# Replacing residues in a nanobody against a Talaromyces DUF7907 protein

The target, a DUF7907 domain-containing protein from Talaromyces (possibly one domain of it): MRFSTISLLSLAAAAPVLGQNNGTYLKTHAGKYLGYTMVSRGIMIGLAVDGQSKASKASINSKGNLEIEIEGGESKAGMSLSDISGGPGNLSEVLIGYETPTKGFTFDQNGGLTLDEERFHGFFACREGGEEGQMYWATEETKTPDGCEKLSFAKVA

The starting nanobody: QVQLVESGGGLVQAGGSLRLSCAASGRTSSIVAMGWFRQAPGKEREFVAAIVLSSGNTYYADSVKGRFTISRDNAKNTVYLQMNSLKPEDTAVYYCAAKDKNDKGRSFFLRPSYWGQGTQVTVSS

This is the structural model for those sequences.
Amino acid sequence: MRFSTISLLSLAAAAPVLGQNNGTYLKTHAGKYLGYTMVSRGIMIGLAVDGQSKASKASINSKGNLEIEIEGGESKAGMSLSDISGGPGNLSEVLIGYETPTKGFTFDQNGGLTLDEERFHGFFACREGGEEGQMYWATEETKTPDGCEKLSFAKVA
Amino acid sequence: QVQLVESGGGLVQAGGSLRLSCAASGRTSSIVAMGWFRQAPGKEREFVAAIVLSSGNTYYADSVKGRFTISRDNAKNTVYLQMNSLKPEDTAVYYCAAKDKNDKGRSFFLRPSYWGQGTQVTVSS
């Protein structure tokens, strides 16, 4: 049996992969962050939370899905704009982890979250009894309902 | 006021099929979504499936995807849950639920507007 002797190893430090989107927090001007809570296995709902410690990191994949880190960052789940009318007024529910995520999310030049969908007229958070605001979306231009605030998410630098 | 009445529960062997029905009556014109939740003994009630009545779009819990199909008959104000490839883990009381568009501040997935009485499904091995 013959030994192959390789005595020289070239140690190249791997440069960090700059520009890789490993997720960032999304924040509104009013200081709310994007988060979630579990409804059932495979279905979560979006929340507007009152601090980065409660928030989830998010990124946009190559299909234009907004992906949210879940389970402490062990996995990701896509956001789906459902047509279930569930919020105040005519707002509809925002789901996370549903199998068919919404396409068309992008970050604009200022880091603002945008969606290329004609029916999209903004995100809202609505509170009941001091709980963190449940996230909804509007299918038409609407006044902000009582107990709700409009959400304009942007990447945290 | 809306009333939801389930039917079609029963005892079935593992691998079998069962079809549940939920008929809505009363002031149904404001109902925008209907669906199913289930509760096994000693467990919290969990979401199973939902359908949006206007669009027909469907939503499923991960544990039932590919095995259960929700459908609607709007003329009868009725939704159905076709349950195939049943497992002992599917044993539960199944509740029909509905969302009223006028019921402010409620998520269908957390607190639907109306509940049925429930129907027992038992899957034996």
């Amino acid at each position: 049996m013959r030994f192959s002797t390789i005595s020289l190893l070239s140690l190249a430090a791997a440069a960090p992969v700059l520009g890789q989107n490993n997720g960032t927090y999304l924040k509104t001007h009013a200081g709310k962050y994007l988060g979630y809570t579990m409804v059932s296995r495979g279905i979560m709902i979006g929340l507007a939370v009152d601090g980065q410690s409660k928030a989830s990191k998010a990124s946009i994949n190559s299909k234009g899905n907004l992906e949210i880190e879940i389970e402490g960052g062990e996995s990701k789940a896509g956001m789906s704009l459902s047509d279930i009318s569930g919020g105040p007024g005519n707002l509809s529910e925002v789901l996370i982890g549903y199998e068919t995520p919404t396409k068309g999310f992008t970050f604009d030049q200022n880091g603002g979250l945008t969606l290329d969908e004609e029916r999209f007229h903004g995100f809202f958070a609505c509170r009941e009894g001091g709980e963190e605001g449940q996230m909804y979306w509007a299918t038409e231009e609407t006044k902000t309902p009582d107990g709700c605030e409009k959400l304009s998410f942007a990447k945290v630098a | 006021q809306v009333q939801l009445v389930e039917s079609g529960g029963g005892l079935v062997q593992a691998g079998g099929s069962l079809r549940l029905s939920c008929a809505a009556s009363g002031r149904t014109s404001s109902i925008v979504a209907m669906g199913w939740f289930r509760q096994a003994p000693g467990k919290e009630r969990e979401f199973v499936a939902a359908i949006v009545l206007s669009s027909g779009n469907t939503y499923y819990a991960d544990s039932v995807k590919g095995r259960f199909t929700i459908s609607r008959d709007n003329a009868k104000n009725t939704v159905y849950l076709q349950m195939n490839s049943l497992k002992p883990e599917d044993t539960a009381v199944y509740y029909c639920a509905a969302k009223d568009k006028n019921d402010k501040g409620r998520s269908f997935f957390l607190r639907p507007s109306y509940w049925g009485q429930g129907t027992q499904v038992t899957v034996s091995s």

The site combined a hydrophobic patch on the target's strands (V39, I43, I45 and L95) with a loop carrying D83 and I84. Around these lay target E93, Y98, Q134 and Y136. The nanobody approached mainly through CDR2 and CDR3.

All structures and effects described here came from computation, with nothing measured experimentally. Each step changed the template, meaning the best design up to that point. Numbering runs sequentially along each chain, without an antibody numbering scheme.

## Step 1: F109K

Nanobody F109, in CDR3, rested against target V39, I43, I84, E93 and L95. With lysine there, predicted affinity fell sharply, and the complex could not be modelled reliably. Although lysine might have paired with target E93, the surroundings were mostly hydrocarbon, probably a costly place to bury a charge.

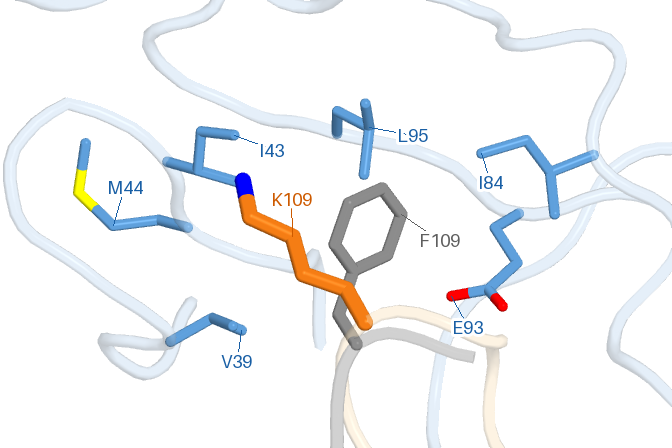
F109K laid onto the template's pose near target V39, I43, I84, E93 and L95, with the old side chain gray, the new one orange and target residues blue. These views use one predicted model apiece and draw its polar contacts as dashes; the description keeps to bonds found in a majority of the models.

## Step 2: F109Y

This replacement added a hydroxyl to the same ring in the target's hydrophobic patch. Predicted affinity was lower. Tyrosine kept target I84, E93 and L95 but lost V39 and I43, while nanobody V32 came away from target S85. The hydroxyl may have been too polar or too bulky for the space.

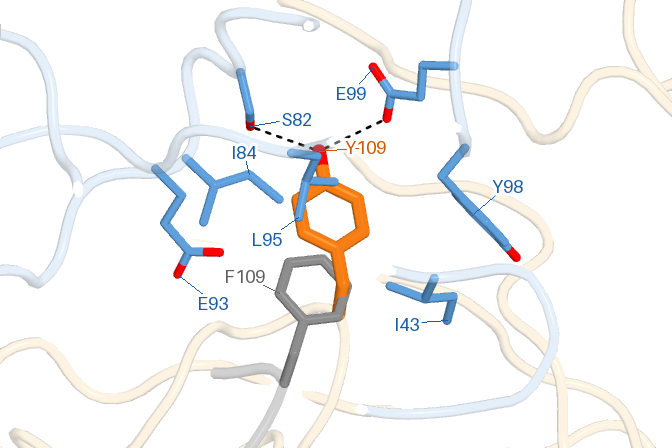
F109Y beside target I43, I84, E93 and L95.

## Step 3: Y59E

In CDR2, Y59 lay against target S82, I84, L95 and Y98 and hydrogen-bonded to both the backbone and side chain of D83. The glutamate variant was expected to be a much weaker binder. No dependable pose emerged, plausibly because the ring was gone and a negative charge now faced the acidic D83.

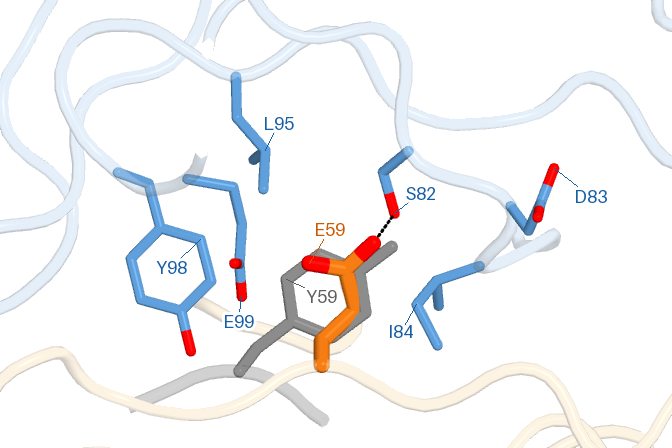
Y59E with target S82, D83, I84, L95 and Y98.

## Step 4: Y59I + R106L

Y59 supplied packing and hydrogen bonds at the target's D83 loop, whereas R106 in CDR3 only grazed target Y136. Together, the replacements lowered predicted affinity.

I59 still touched target I84 and Y98 but lost S82, L95 and the bonds to D83, and nanobody N57 stopped resting against D83. L106 brushed target G86, Q134 and Y136. The losses pointed toward position 59, though neither replacement was tried alone.

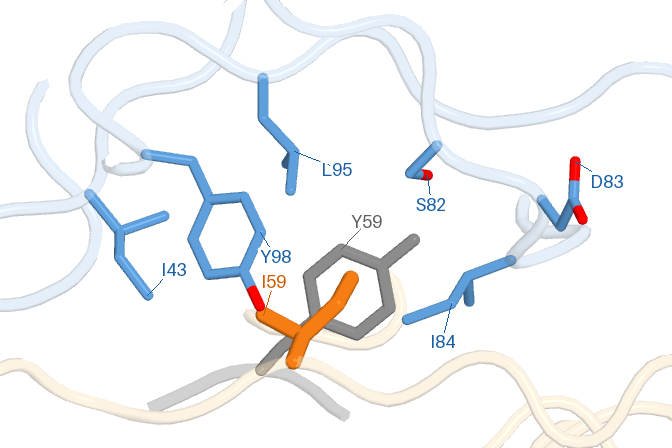
Y59I near target S82, D83, I84, L95 and Y98.

## Step 5: N57D + F109R

N57 in CDR2 touched and hydrogen-bonded to target D83, and F109 occupied the hydrophobic patch. Predicted affinity dropped steeply, leaving no trustworthy model of the complex. Either change could have been responsible, since one set an acid beside an acid and the other put a charge among nonpolar side chains.

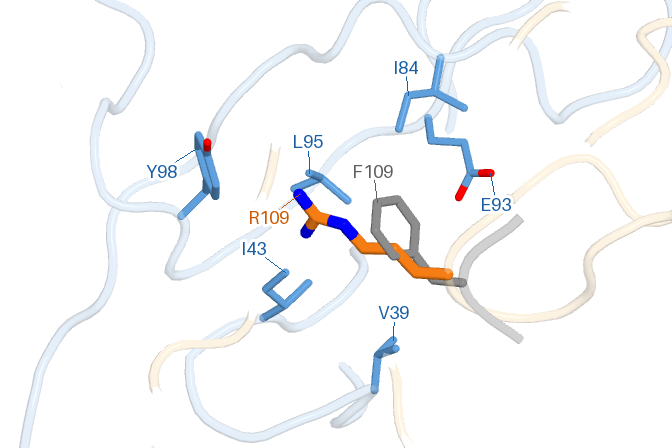
F109R laid onto the template's pose among target V39, I43, I84, E93 and L95.

## Step 6: S107N + F108H

These CDR3 neighbors both hydrogen-bonded to target E93, S107 through its side chain and F108 through its backbone. A much weaker binder was expected from the pair. The pose became uncertain. The larger asparagine or the more polar ring might have unsettled the loop, but this step could not separate them.

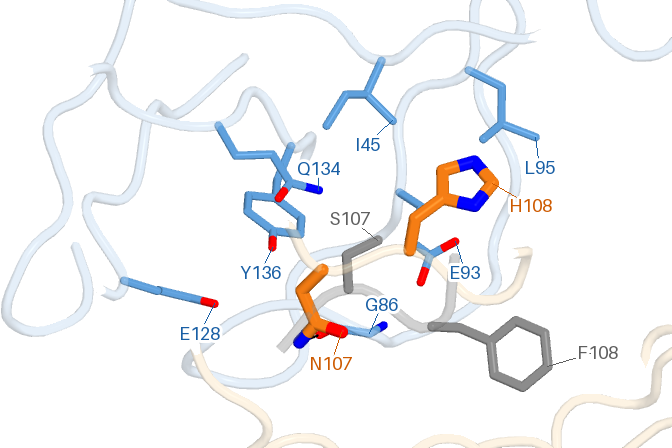
S107N + F108H around target I45, E93, Q134 and Y136.

## Step 7: F108H

Here F108, with its backbone bond to target E93, was replaced alone. Predicted affinity was far lower, with no reliable pose, so this change was sufficient for a loss like that in step 6. The contacts did not explain it, because histidine has the same backbone. Perhaps the phenyl ring supported the shape of CDR3.

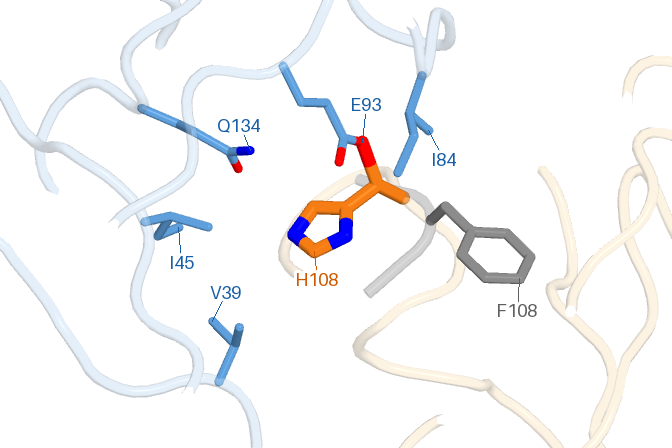
F108H near target V39, I45, I84 and E93.

## Step 8: S107D

The serine that hydrogen-bonded to target E93 became aspartate. This brought a large fall in predicted affinity, and the nanobody could not be placed with confidence. Aspartate is bigger than serine and would repel E93, so crowding and charge were both plausible causes.

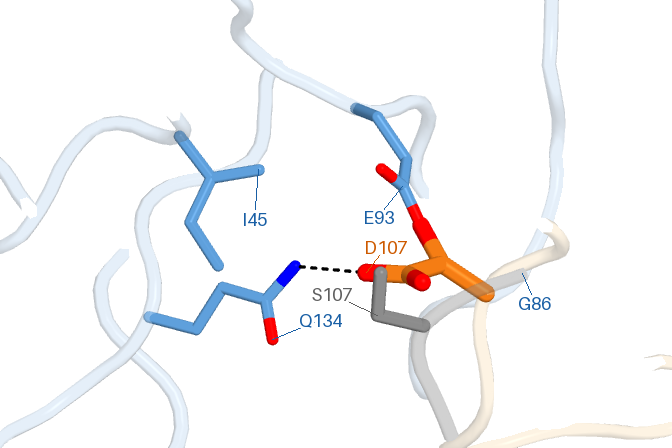
S107D with target G86, E93 and Q134.

## Step 9: Y59H

Histidine offered a smaller ring in place of the tyrosine that touched target I84, L95 and Y98 and bonded to D83. The design was expected to be a far weaker binder, and its pose was unresolved. A ring alone seemed insufficient: histidine is more polar and cannot reach as far as tyrosine's hydroxyl.

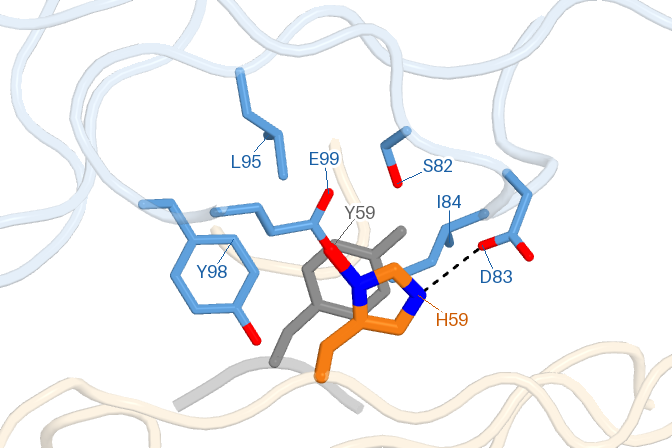
Y59H beside target D83, I84, L95 and Y98.

## Step 10: G105S

G105 in CDR3 had no consistent contact with the target. Predicted affinity was essentially unchanged with serine, and the template was retained. The new residue only skimmed target E128 and Y136, suggesting room for a small side chain but little to gain from it.

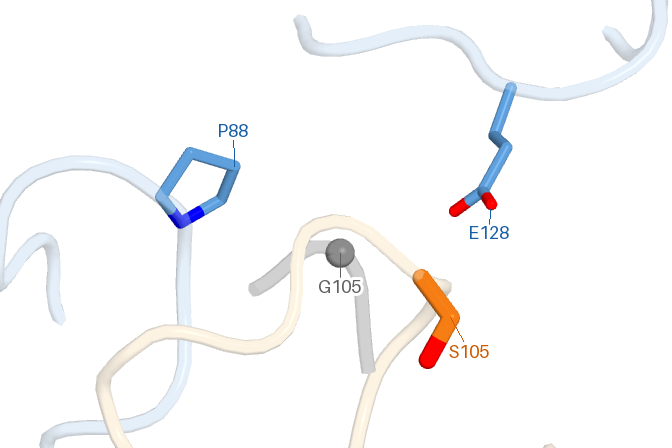
G105S near target P88 and E128.

## Step 11: Y59Q + F109V

Both replacements removed aromatic residues that shared target I84 and L95, with Y59 also bonding to D83. Predicted affinity fell a long way, and no convincing complex formed in the model. Glutamine lacks tyrosine's flat face and valine fills less space than phenylalanine, but their separate effects remained unknown.

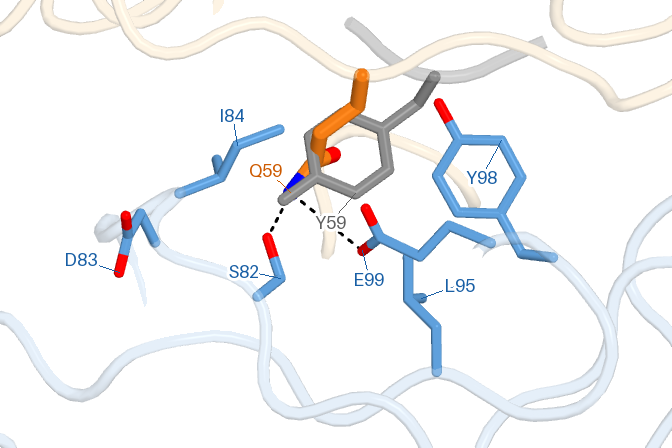
Y59Q with target S82, D83, I84, L95 and Y98.

## Step 12: Y59K

A positive side chain replaced the tyrosine beside target D83, I84, L95 and Y98. Predicted affinity was much lower, again without a dependable pose. With both charges now tried here, the likely requirement was tyrosine's combination of a broad nonpolar surface and a well-placed hydroxyl, which attraction to D83 could not replace.

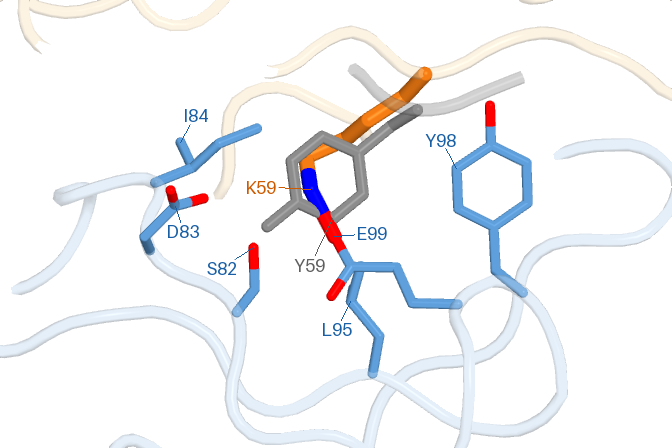
Y59K near target D83, I84, Y98 and E99.

## Step 13: A33V

A33 in CDR1 made only glancing contact with target I84. With valine, predicted affinity rose sharply, and this design became the template.

V33 lightly touched target I84 and S85. Elsewhere, nanobody K65 gained a salt bridge to target E99, while nanobody V32 lost its contact with S85. These modest changes did not fully explain so large a gain. Valine's extra methyl groups may have filled a gap or steadied the neighboring loops.

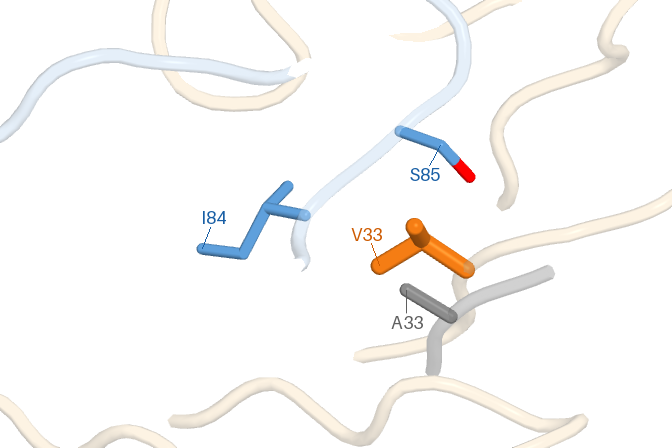
A33V beside target I84 and S85.

## Step 14: Y59L + K101R

On the new template, Y59 still held the target's D83 loop, and K101 in CDR3 brushed target G86 and N90. The combination was expected to be a weaker binder.

L59 kept target I84, L95 and Y98 but lost S82 and D83, and R101 found no lasting partner. The pose shifted, pulling nanobody V52, S55 and N57 off D83. Nanobody K99, R106 and S107 gained polar links to target G86, E128 and Q134, respectively, which apparently did not compensate. As in step 4, an aliphatic residue at 59 preserved only part of tyrosine's role, though its effect was not isolated.

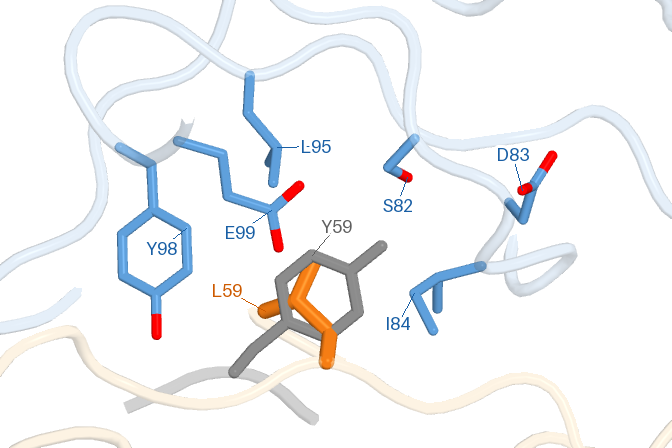
Y59L among target S82, D83, I84, L95 and Y98.

## Step 15: S107G

In the template, S107 hydrogen-bonded to target E93 and, through its backbone, to Q134. Predicted affinity was higher with glycine, and the replacement was carried forward alongside A33V.

The side-chain bond to E93 disappeared, but the G107 backbone now bonded to both target Q134 and Y136. Nanobody G105 also gained a backbone bond to Y136, while F109 reached target I45 and L110 reached T37. Glycine probably let CDR3 settle closer to the strands. This suggested that aspartate's trouble in step 8 was its bulk or charge, since the serine's bond was dispensable.

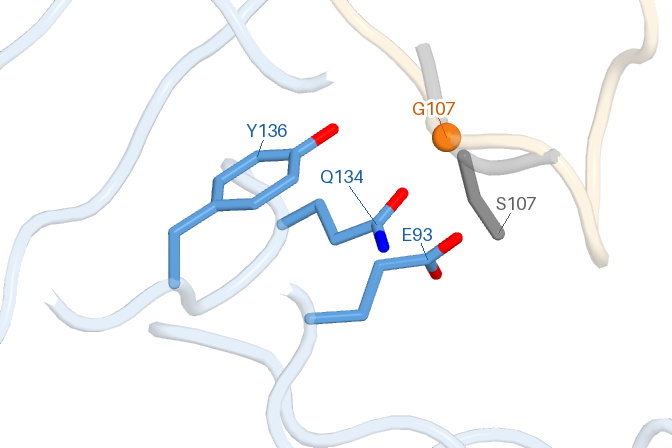
S107G with target E93, Q134 and Y136.

## Step 16: A50G + L110F

A50 in CDR2 made no regular target contact, while L110 in CDR3 sat against target T37 and I45. Predicted affinity fell, so the template stayed.

G50 remained out of contact. F110 added target V39, and nanobody F47 gained a backbone bond to target S40. However, nanobody V33, V52 and F109 lost their packing against target I84, D83 and I45, respectively. The larger ring may have displaced its neighbors, or glycine may have loosened CDR2.

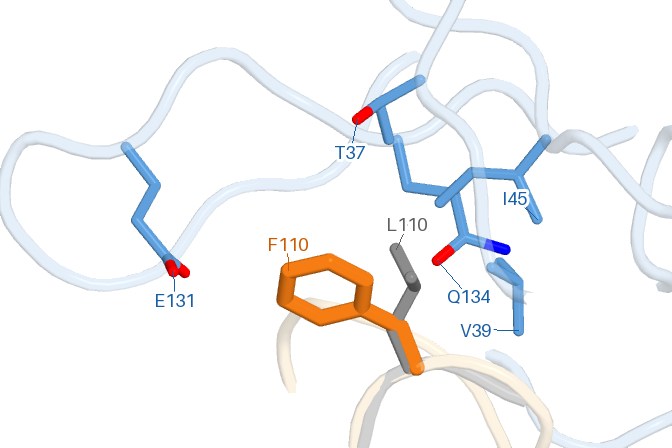
L110F near target T37, V39 and I45.

## Step 17: D103Q + F109I

D103 in CDR3 grazed target G86, and F109 by now touched target V39, I43, I45, I84 and L95. The result was expected to be a stronger binder and became the template.

Q103 brushed target G86, G87 and P88. I109 kept V39, I45 and I84, gave up I43 and L95, and made a backbone hydrogen bond to target E93. Position 109 therefore did not need a ring in this setting. Isoleucine may have fitted the patch better, or removing a negative charge may have helped against an acidic site, but neither replacement could be credited alone.

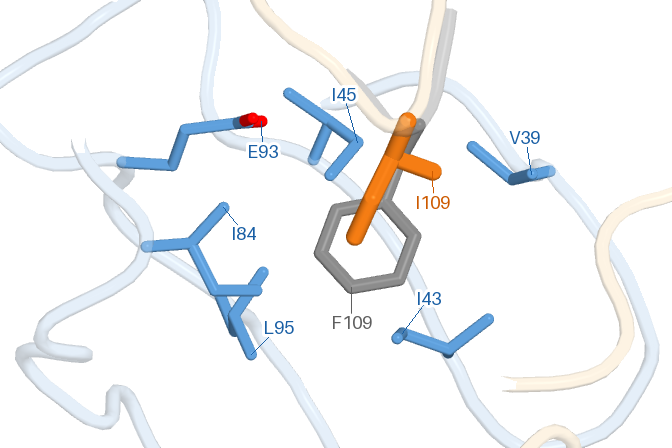
F109I among target V39, I43, I45, I84, E93 and L95.

## The resulting design

The best design overall carried A33V + D103Q + S107G + F109I: QVQLVESGGGLVQAGGSLRLSCAASGRTSSIVVMGWFRQAPGKEREFVAAIVLSSGNTYYADSVKGRFTISRDNAKNTVYLQMNSLKPEDTAVYYCAAKDKNQKGRGFILRPSYWGQGTQVTVSS

Its predicted affinity was far higher than that of the starting nanobody, and its interface was modelled with confidence.

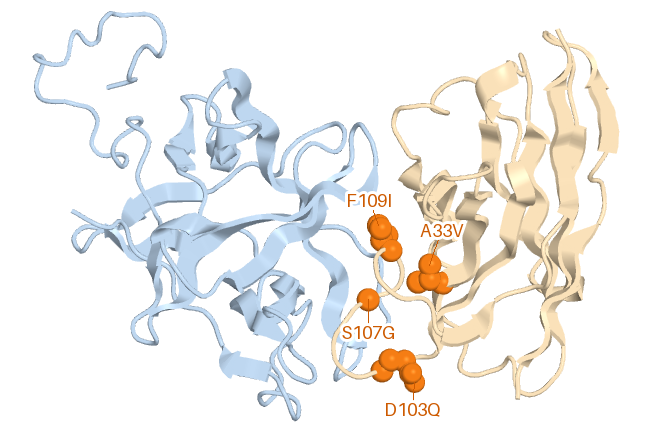
The whole final complex, with the target pale blue, the nanobody pale orange and side chains that differ from the start as orange spheres.

## What this target wants from a binder

The predictions favored tyrosine at nanobody position 59, lying against target I84, L95 and Y98 while joining nanobody S55 and N57 in hydrogen bonding to D83. Every design that replaced it fared worse. Nearby, valine was preferred to alanine at nanobody position 33, next to target I84.

In CDR3, they favored nonpolar side chains over the target's hydrophobic strands: phenylalanine or isoleucine at 109, with leucine retained at 110. Glycine was preferred at 107, where the backbone bonded to target Q134 and Y136. Phenylalanine was best kept at 108, although its direct link to target E93 ran through the backbone.

The models argued against a positive charge or an added hydroxyl at nanobody position 109, histidine at 108, and acidic side chains facing target D83 or E93. New contacts at the rim did not make up for designs that loosened the hold on target D83 and I84.